A surface made mostly of loops poses a mixed chemical problem. Its exposed hydrophobic side chains invite burial, but the polar groups among them need new partners once a binder displaces their water. The site considered here is of this kind, and belongs to an RBBP9/YdeN family alpha/beta hydrolase from the Rhizobium/Agrobacterium group.

Target sequence: MFPTLILPGLNGSPEGHWQRHWARDGADALVVEQEDWSCPVLDDWQAELDRALSQVEGAFLVAHSLGCLLAASYANRAAAHKIRGALLVAPCSLAVTLRLHPCMIEFGEEPLQRLSFPSLVVGSLNDPYMSLPDLERHVRSWGSELMTIGFAGHINIASGFGHWAEGYRIFERLIRSAGQPRSLSQRVLPATRAGAQTSL

The starting design is a helical minibinder of 88 residues: MEDYLDFKNEASQRKFVELLLDPEIRNDPEKLIALMREMLEAMGFDPEDIDRVAEFIRSTDDPDKALFLINLIGSKEFARAYLDSIIN

Computed backbone of the complex, before any changes:
Amino acid sequence: MFPTLILPGLNGSPEGHWQRHWARDGADALVVEQEDWSCPVLDDWQAELDRALSQVEGAFLVAHSLGCLLAASYANRAAAHKIRGALLVAPCSLAVTLRLHPCMIEFGEEPLQRLSFPSLVVGSLNDPYMSLPDLERHVRSWGSELMTIGFAGHINIASGFGHWAEGYRIFERLIRSAGQPRSLSQRVLPATRAGAQTSL
Amino acid sequence: MEDYLDFKNEASQRKFVELLLDPEIRNDPEKLIALMREMLEAMGFDPEDIDRVAEFIRSTDDPDKALFLINLIGSKEFARAYLDSIIN
Repeated sequence: MFPTLILPGLNGSPEGHWQRHWARDGADALVVEQEDWSCPVLDDWQAELDRALSQVEGAFLVAHSLGCLLAASYANRAAAHKIRGALLVAPCSLAVTLRLHPCMIEFGEEPLQRLSFPSLVVGSLNDPYMSLPDLERHVRSWGSELMTIGFAGHINIASGFGHWAEGYRIFERLIRSAGQPRSLSQRVLPATRAGAQTSL
Repeated sequence: MEDYLDFKNEASQRKFVELLLDPEIRNDPEKLIALMREMLEAMGFDPEDIDRVAEFIRSTDDPDKALFLINLIGSKEFARAYLDSIIN
């Protein structure tokens, strides 16, 4: 199966964050590490994701907050053909993030272009970084599916999302909706068929 | 008991957000205060903190103030820090 690339947001998803647990629990899960989590530069973050994608045939993305905007910036990038699907958890509004964290965040414009890969947004009804109307606008612009999970804050440690067992079930929904690889749908089980005998 | 104060289900939570953003409520300070008082009491805020929110609502003509108030629901610790940042 395709590996999972985990994209933290601002400040890098500290120890105890669900993304760090996910990286430890997953056999094929890898955090895309960044040199600077505190004053991010989109070009630098894209360079590291490009590098990670260059090492695989395809990957699923699991992103949080500003990491979702990194993933969305791939709408028109060449490497996007390797993105099999993206789970976009608690995406942030860039404008709100810049207002709340006035350090040097260089992420350009809100990435509101339609994504070329399947995506599932997991949203919170009371996220301080993303109002519900703006969330719905981002989802429509990206062409994503939306799942809301109630009053979940920013879906981080502060809102009770250290361990997040349901997140794995939501990810399985993304994988199913992104479709099976075509070779799996063409698998031929009768061993006597001419030329057909391997599956997966 | 008002159905939008049932924090156990998402439909009630969504209804609260829809009420908070309803133009009839968000554009009427006393209706907005009444709605926020119910939520903040259900969250266990002290009356002094709730009165500070009421004063904030009365003191501003910002048509988007309801969108800022969304930040006060969900986590009492975050809401207290946010309340201090917008009222001080």

All structures and binding changes described here are computed by a model, not measured.

Helix 1 of the binder lies against target residues L125, P133, E136 and T148 through F151, while helix 5 meets the target loop bearing N126 and P128. Throughout, residues numbered above 88 are the target's and the rest are the binder's. Each candidate is made from the best design so far, the current lead, and compared with it.

The first candidate is F7Y+L21Y. The binder's F7, in a loop, rests on target F151, and L21 in helix 1 rests on P133. The calculation finds little to choose between candidate and start, so the start remains the lead. Y21 reaches S131 as well as P133, but Y7 only grazes F151, and other packing contacts come and go. The gains and losses may simply cancel.

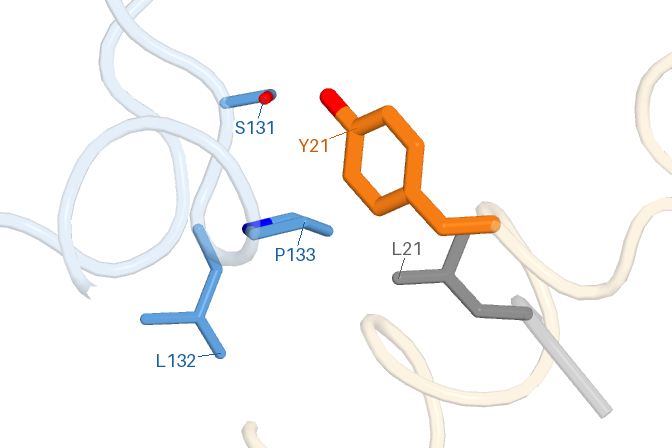
L21Y beside target S131, L132 and P133, with the old side chain gray, the new one orange and target residues blue. These views use one predicted model apiece and draw its polar contacts as dashes; the discussion ignores those that don't recur across predictions.

F78N replaces a helix 6 ring that has no persistent contact with the target. It performs about the same in silico and is not kept. N78 finds no partner either, which may explain the indifference, although F7 slips off target F151.

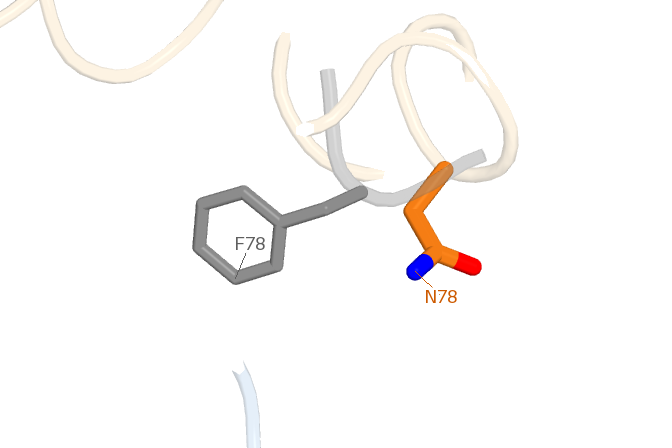
F78N, with the old binder overlaid on the new pose and no target residue near enough to draw.

In R14L+L21I+L67M, the helix 1 arginine being replaced lies against target L125, hydrogen bonds to T148 and forms a salt bridge with E136. L21 touches P133, and L67 in helix 5 brushes S131. This candidate is expected to be a weaker binder, and the model cannot place it reliably. Losing the arginine's polar bonds is a plausible cause, but the three mutations cannot be separated.

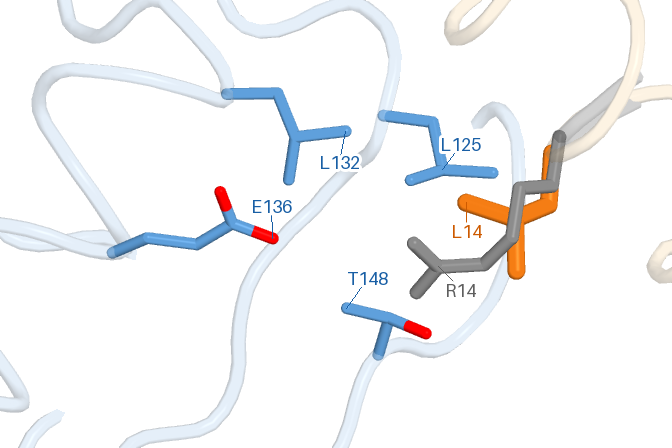
R14L with target L125, L132, E136 and T148.

Q13E+R14Y+F68I changes the same arginine and its neighbor Q13, which lies over target G150 and F151 and hydrogen bonds to the F151 backbone. F68 in helix 5 just reaches R99. The combination underperforms in silico, with no dependable binding geometry. Removing a positive charge and adding a negative one may suit the region around target E136 poorly.

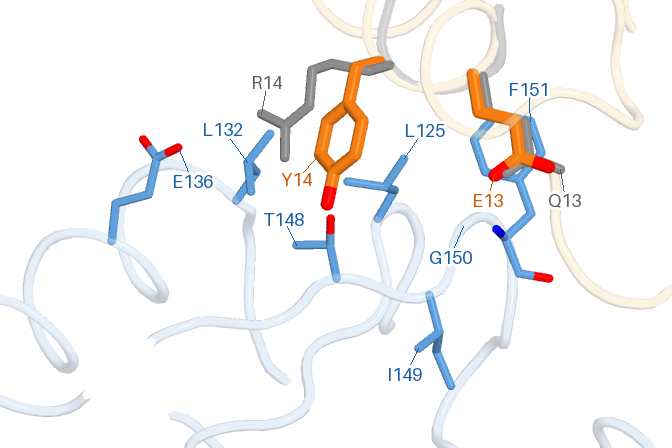
R14Y and Q13E overlaid on the earlier pose, near target L125, E136, T148 and F151.

A79F puts a large ring at a helix 6 position where alanine makes no lasting target contact. The calculation favors it, and it becomes the current lead. F79 makes no lasting contact either, but the binder shifts: V17 meets target L132, M39 meets F151 and F68 meets V96, while I70, N71 and I73 each give up a contact. The effect appears indirect, perhaps arising from altered packing within the binder.

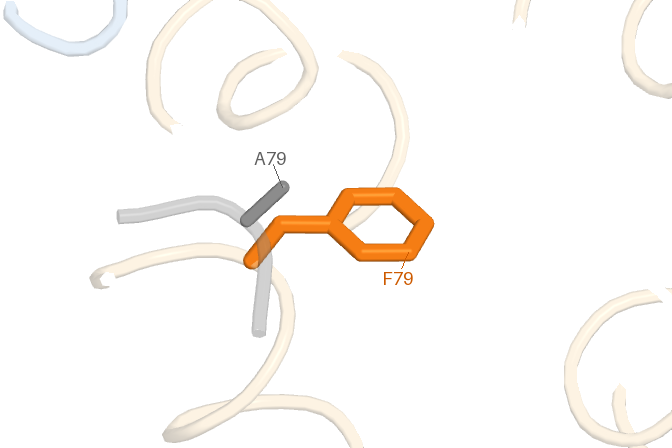
A79F, with the old binder overlaid on the new pose and no target residue within drawing range.

Next comes M39Y+N71R+G74T. M39 in helix 3 now leans on target F151, while in helix 5 N71 touches S131 and G74 skims N126, P128 and G153. The candidate is expected to be a much weaker binder, and no convincing complex emerges. All three replacements are larger, so crowding is a reasonable guess.

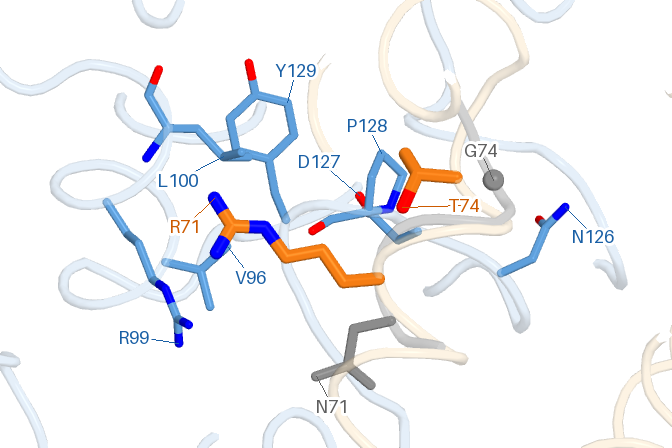
N71R and G74T overlaid on the earlier pose, near target V96, R99, L100 and N126 through Y129.

E10P+F68Q alters both main contact helices. The binder's E10 hydrogen bonds to target T148 and lies along T148 through G150, while F68 covers V96, R99 and L100. The pair is strongly disfavored by the calculation, leaving the binder's placement uncertain. Proline can distort a helix and glutamine is a poor match for a hydrophobic patch, so either could be responsible.

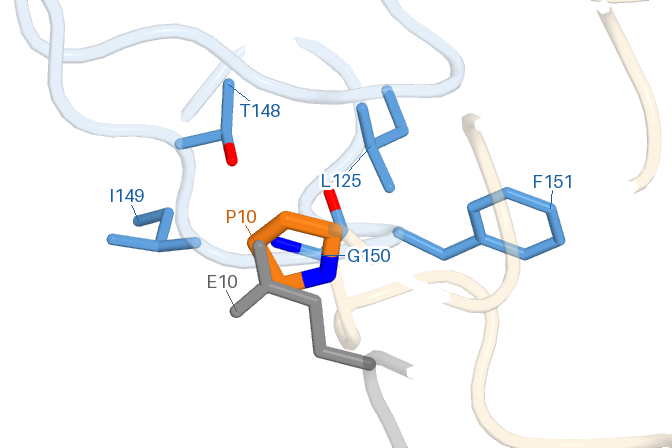
E10P overlaid on the earlier pose, beside target L125 and T148 through F151.

R14E+F78G replaces the arginine, which in this lead hydrogen bonds to target T148, and a ring that now sits on L100, P128 and Y129. It underperforms badly in silico and yields no trustworthy pose. Glutamate may be repelled by target E136, while glycine removes the ring's packing and may loosen helix 6.

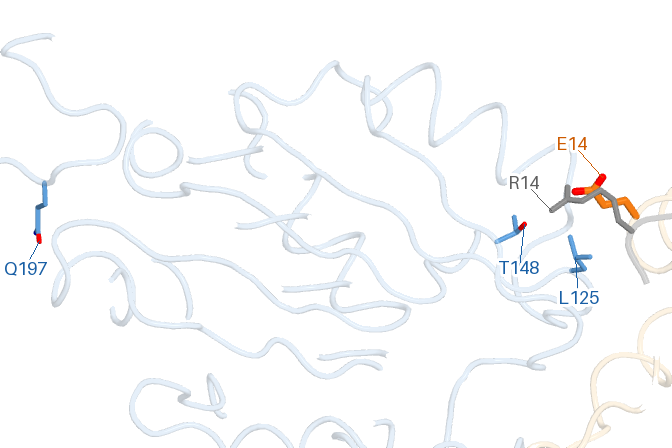
R14E with target L125, T148 and Q197.

F68A+F78M exchanges two binder rings that share target L100, the first also covering V96 and R99, the second P128 and Y129. A much weaker binder is expected, and its orientation is unresolved. Stripping hydrophobic surface from this patch is a likely cost, though neither mutation can be blamed alone.

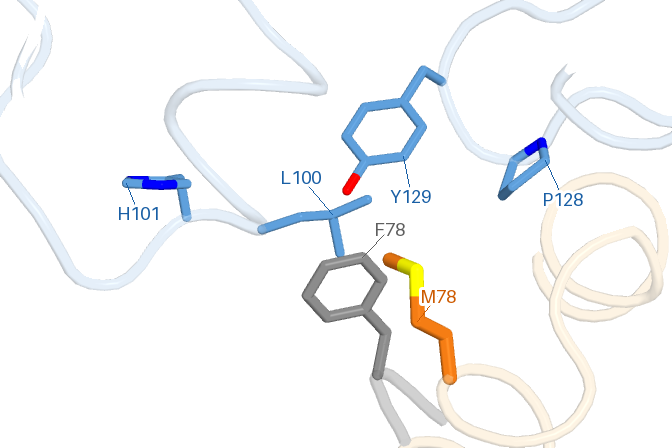
F78M with target L100, H101, P128 and Y129.

L21F enlarges the helix 1 side chain resting on target P133. The calculation strongly disfavors it and settles on no clear pose. The contacts do not explain why, since the similarly bulky tyrosine is accommodated in the first candidate.

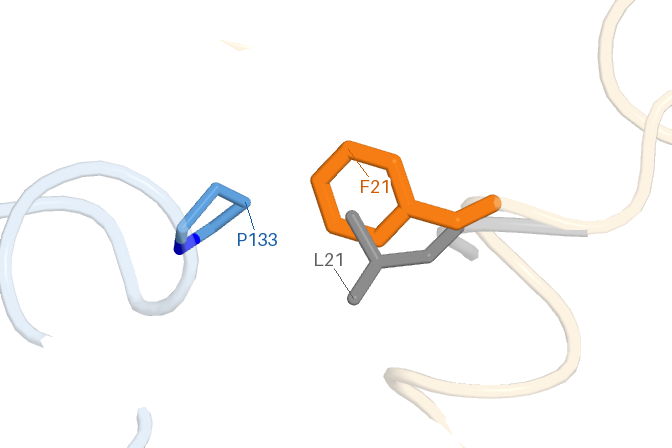
L21F overlaid on the earlier pose, next to target P133.

S75D introduces a charge in the loop after helix 5, where serine touches target P128. In silico it underperforms by a wide margin, again without a reliable complex. A carboxylate may be costly to shield from water in this lead's arrangement, but no contacts are available to support that idea.

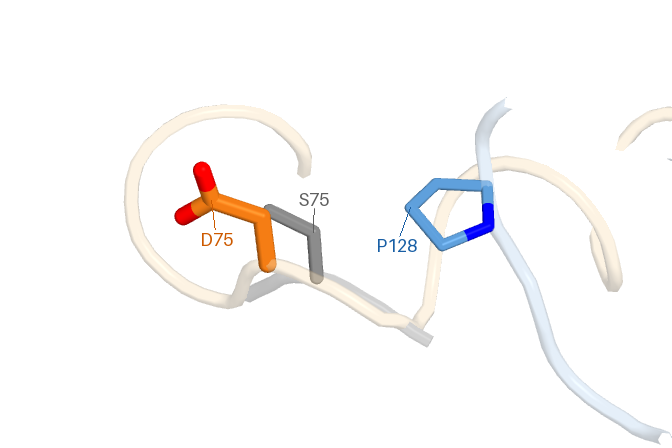
S75D overlaid on the earlier pose, next to target P128.

A42N+I73T changes positions in helices 3 and 5, neither of which holds a steady target contact in the A79F lead. The result is expected to be a much stronger binder, and both mutations are carried forward. T73 hydrogen bonds to target N126, R14 recovers its salt bridge with E136, and N71 returns to P128, although some packing on G150 and L100 is lost. N42 remains without a partner. Pairing a hydroxyl with the target's amide is an attractive explanation, but I73T is not tested alone.

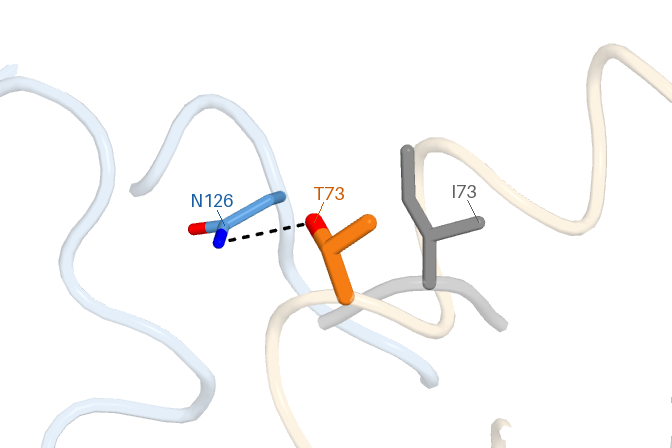
I73T with target N126.

In E10W+M39A+I70V, the original glutamate bonds to target T148, the methionine lies on F151, and the isoleucine grazes L125 and N126. This candidate underperforms the new lead in silico. W10 hydrogen bonds to the I149 backbone but leaves T148, A39 falls short of F151, and V70 stays peripheral. The binder's N71 and L72 also release P128. New contacts from F16 and L67 apparently fail to repay these losses.

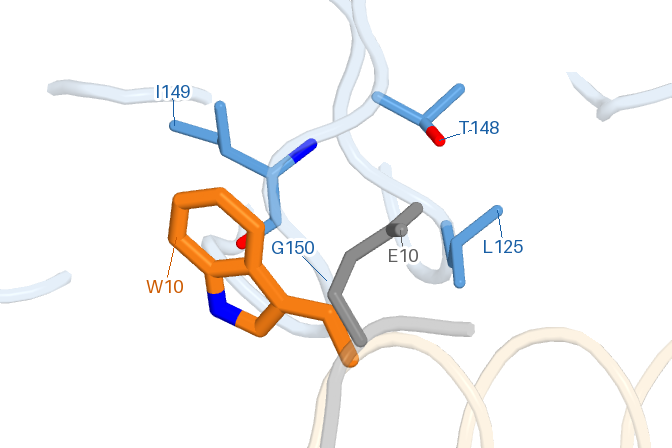
E10W with target L125, T148, I149 and G150.

R14Y, by itself, replaces the arginine that lies against target L125 and pairs with E136. It is disfavored by the calculation. Y14 settles against L125 and T148, but the salt bridge is gone, the pose shifts and E10 loses its hold on T148. Packing alone seems an inadequate substitute for the positive charge, consistent with the other candidates that remove R14.

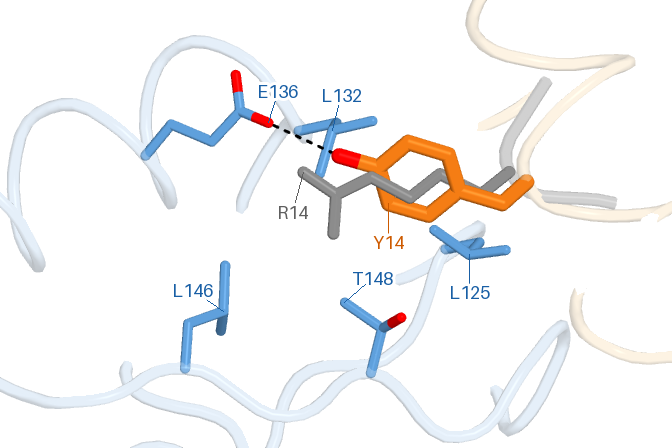
R14Y with target L125, L132, E136, L146 and T148.

L21F+S75D+F78M comes next. In the current lead, L21 touches target P133, S75 only brushes P128, and F78 covers P128 and Y129. The trio outperforms that lead in silico and takes its place. F21 spans S131 and P133, M78 lies on L100 and P128, and D75 remains marginal. R14 gains packing on T148 and F68 regains L100, while Q13 loses its hydrogen bond to the F151 backbone.

Each of these mutations appears earlier in a strongly disfavored candidate, L21F and S75D on their own. Perhaps the interface established with A42N+I73T lets them settle differently, or perhaps they compensate for one another. In either case, a mutation's predicted effect depends on the sequence around it.

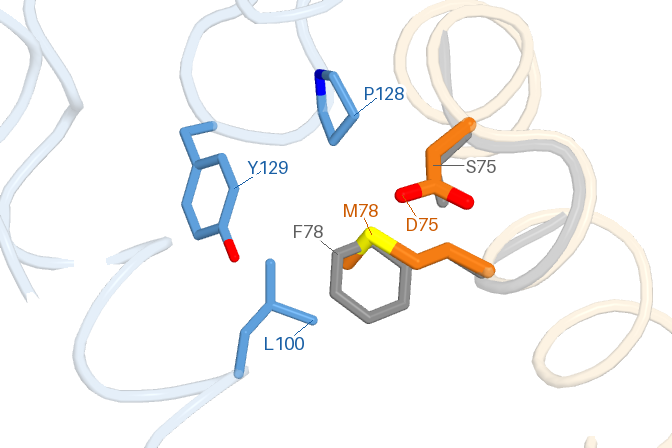
F78M and S75D with target L100, P128 and Y129.

Q13L+N71Y+M78H acts on three helices. Q13 touches target F151, N71 sits against P128 and S131, and M78 bridges L100 and P128. The calculation disfavors the candidate heavily. L13 keeps F151 and Y71 spreads onto N126 and D127, but H78 disengages, and R14, F68 and L72 each lose a contact. The more polar histidine may suit the hydrophobic patch poorly, and the tyrosine may displace its neighbors.

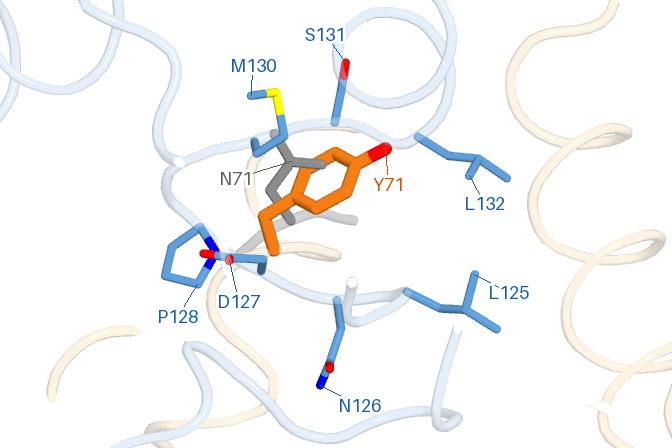
N71Y with target L125 through P128 and M130 through L132.

N71S shortens the helix 5 side chain that touches target P128 and S131. It is expected to be a weaker binder. S71 keeps P128 but not S131, and F68 comes away from L100, suggesting that asparagine's extra reach helps seat this helix.

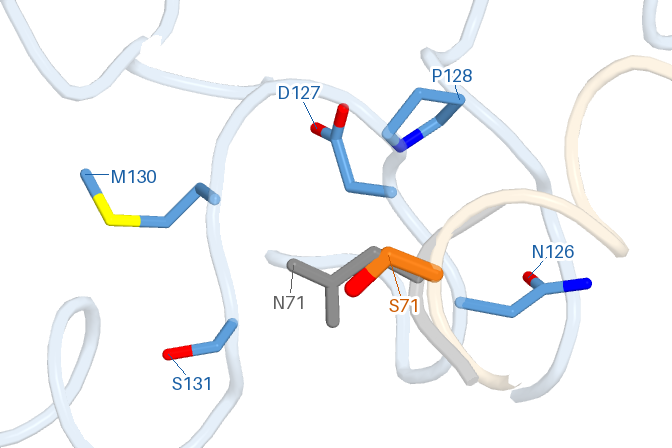
N71S with target N126, D127, P128, M130 and S131.

I70D+N71D+D75I changes that asparagine together with I70 and D75, which lightly touch target N126 and P128 respectively. The candidate underperforms severely in silico, and no credible pose is found. Adjacent carboxylates near the loop carrying target D127 could be repelled, although D75I may also contribute.

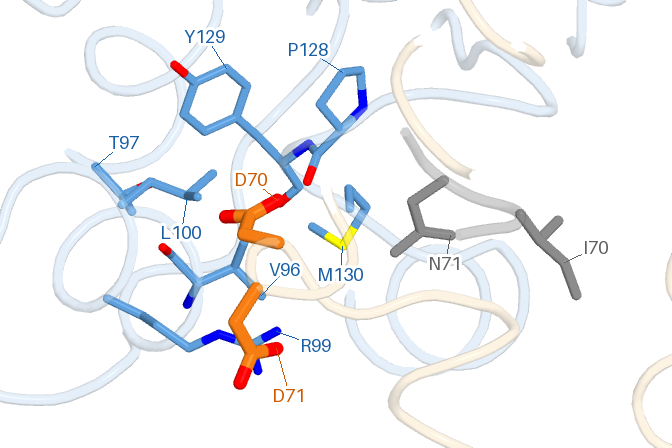
N71D and I70D overlaid on the earlier pose, near target residues including V96, R99, L100 and P128.

The best design overall carries L21F+A42N+I73T+S75D+F78M+A79F. It is expected to be a much stronger binder than the start, and its interface is predicted with confidence.

Final sequence: MEDYLDFKNEASQRKFVELLFDPEIRNDPEKLIALMREMLENMGFDPEDIDRVAEFIRSTDDPDKALFLINLTGDKEMFRAYLDSIIN

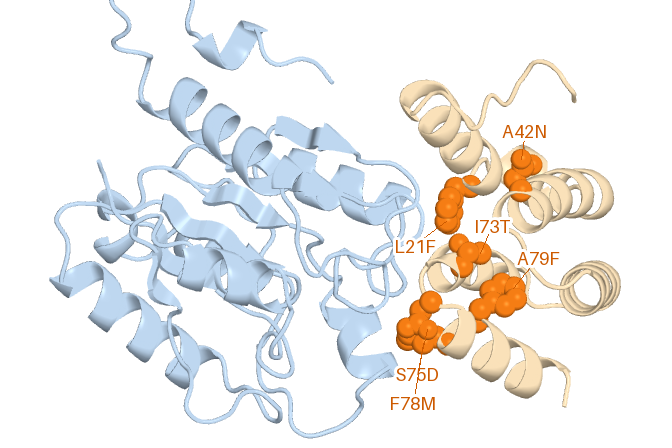
The final complex, with the target pale blue, the binder pale orange and side chains that differ from the start as orange spheres.

For this target, the predictions favor hydrophobic cover secured by a few well-placed polar groups. On one side, the binder's F7, Q13, V17, M39 and M43 surround target F151, E10 lies along T148 and I149, and a hydrophobic residue at 21 covers P133. Position 14 is best left as arginine, which both packs against target L125 and pairs with E136.

On the other side, the predictions favor phenylalanine at binder position 68 against target V96, R99 and L100, with nonpolar side chains at 72 and 78 on P128. The target loop is matched by modestly sized residues: asparagine at 71, threonine at 73 to hydrogen bond with N126, and glycine at 74, whose backbone bonds to that of N126. Phenylalanine at 79 is favored even without a steady target contact.

The calculations argue against removing the charge at 14 or shortening 71. Less certainly, because the mutations come in groups, they also argue against replacing E10 or F68, placing bulky or acidic residues at 71, and putting glycine or histidine at 78. Phenylalanine at 21 and aspartate at 75 are favored only in combination with other mutations, and should be reassessed in any new background.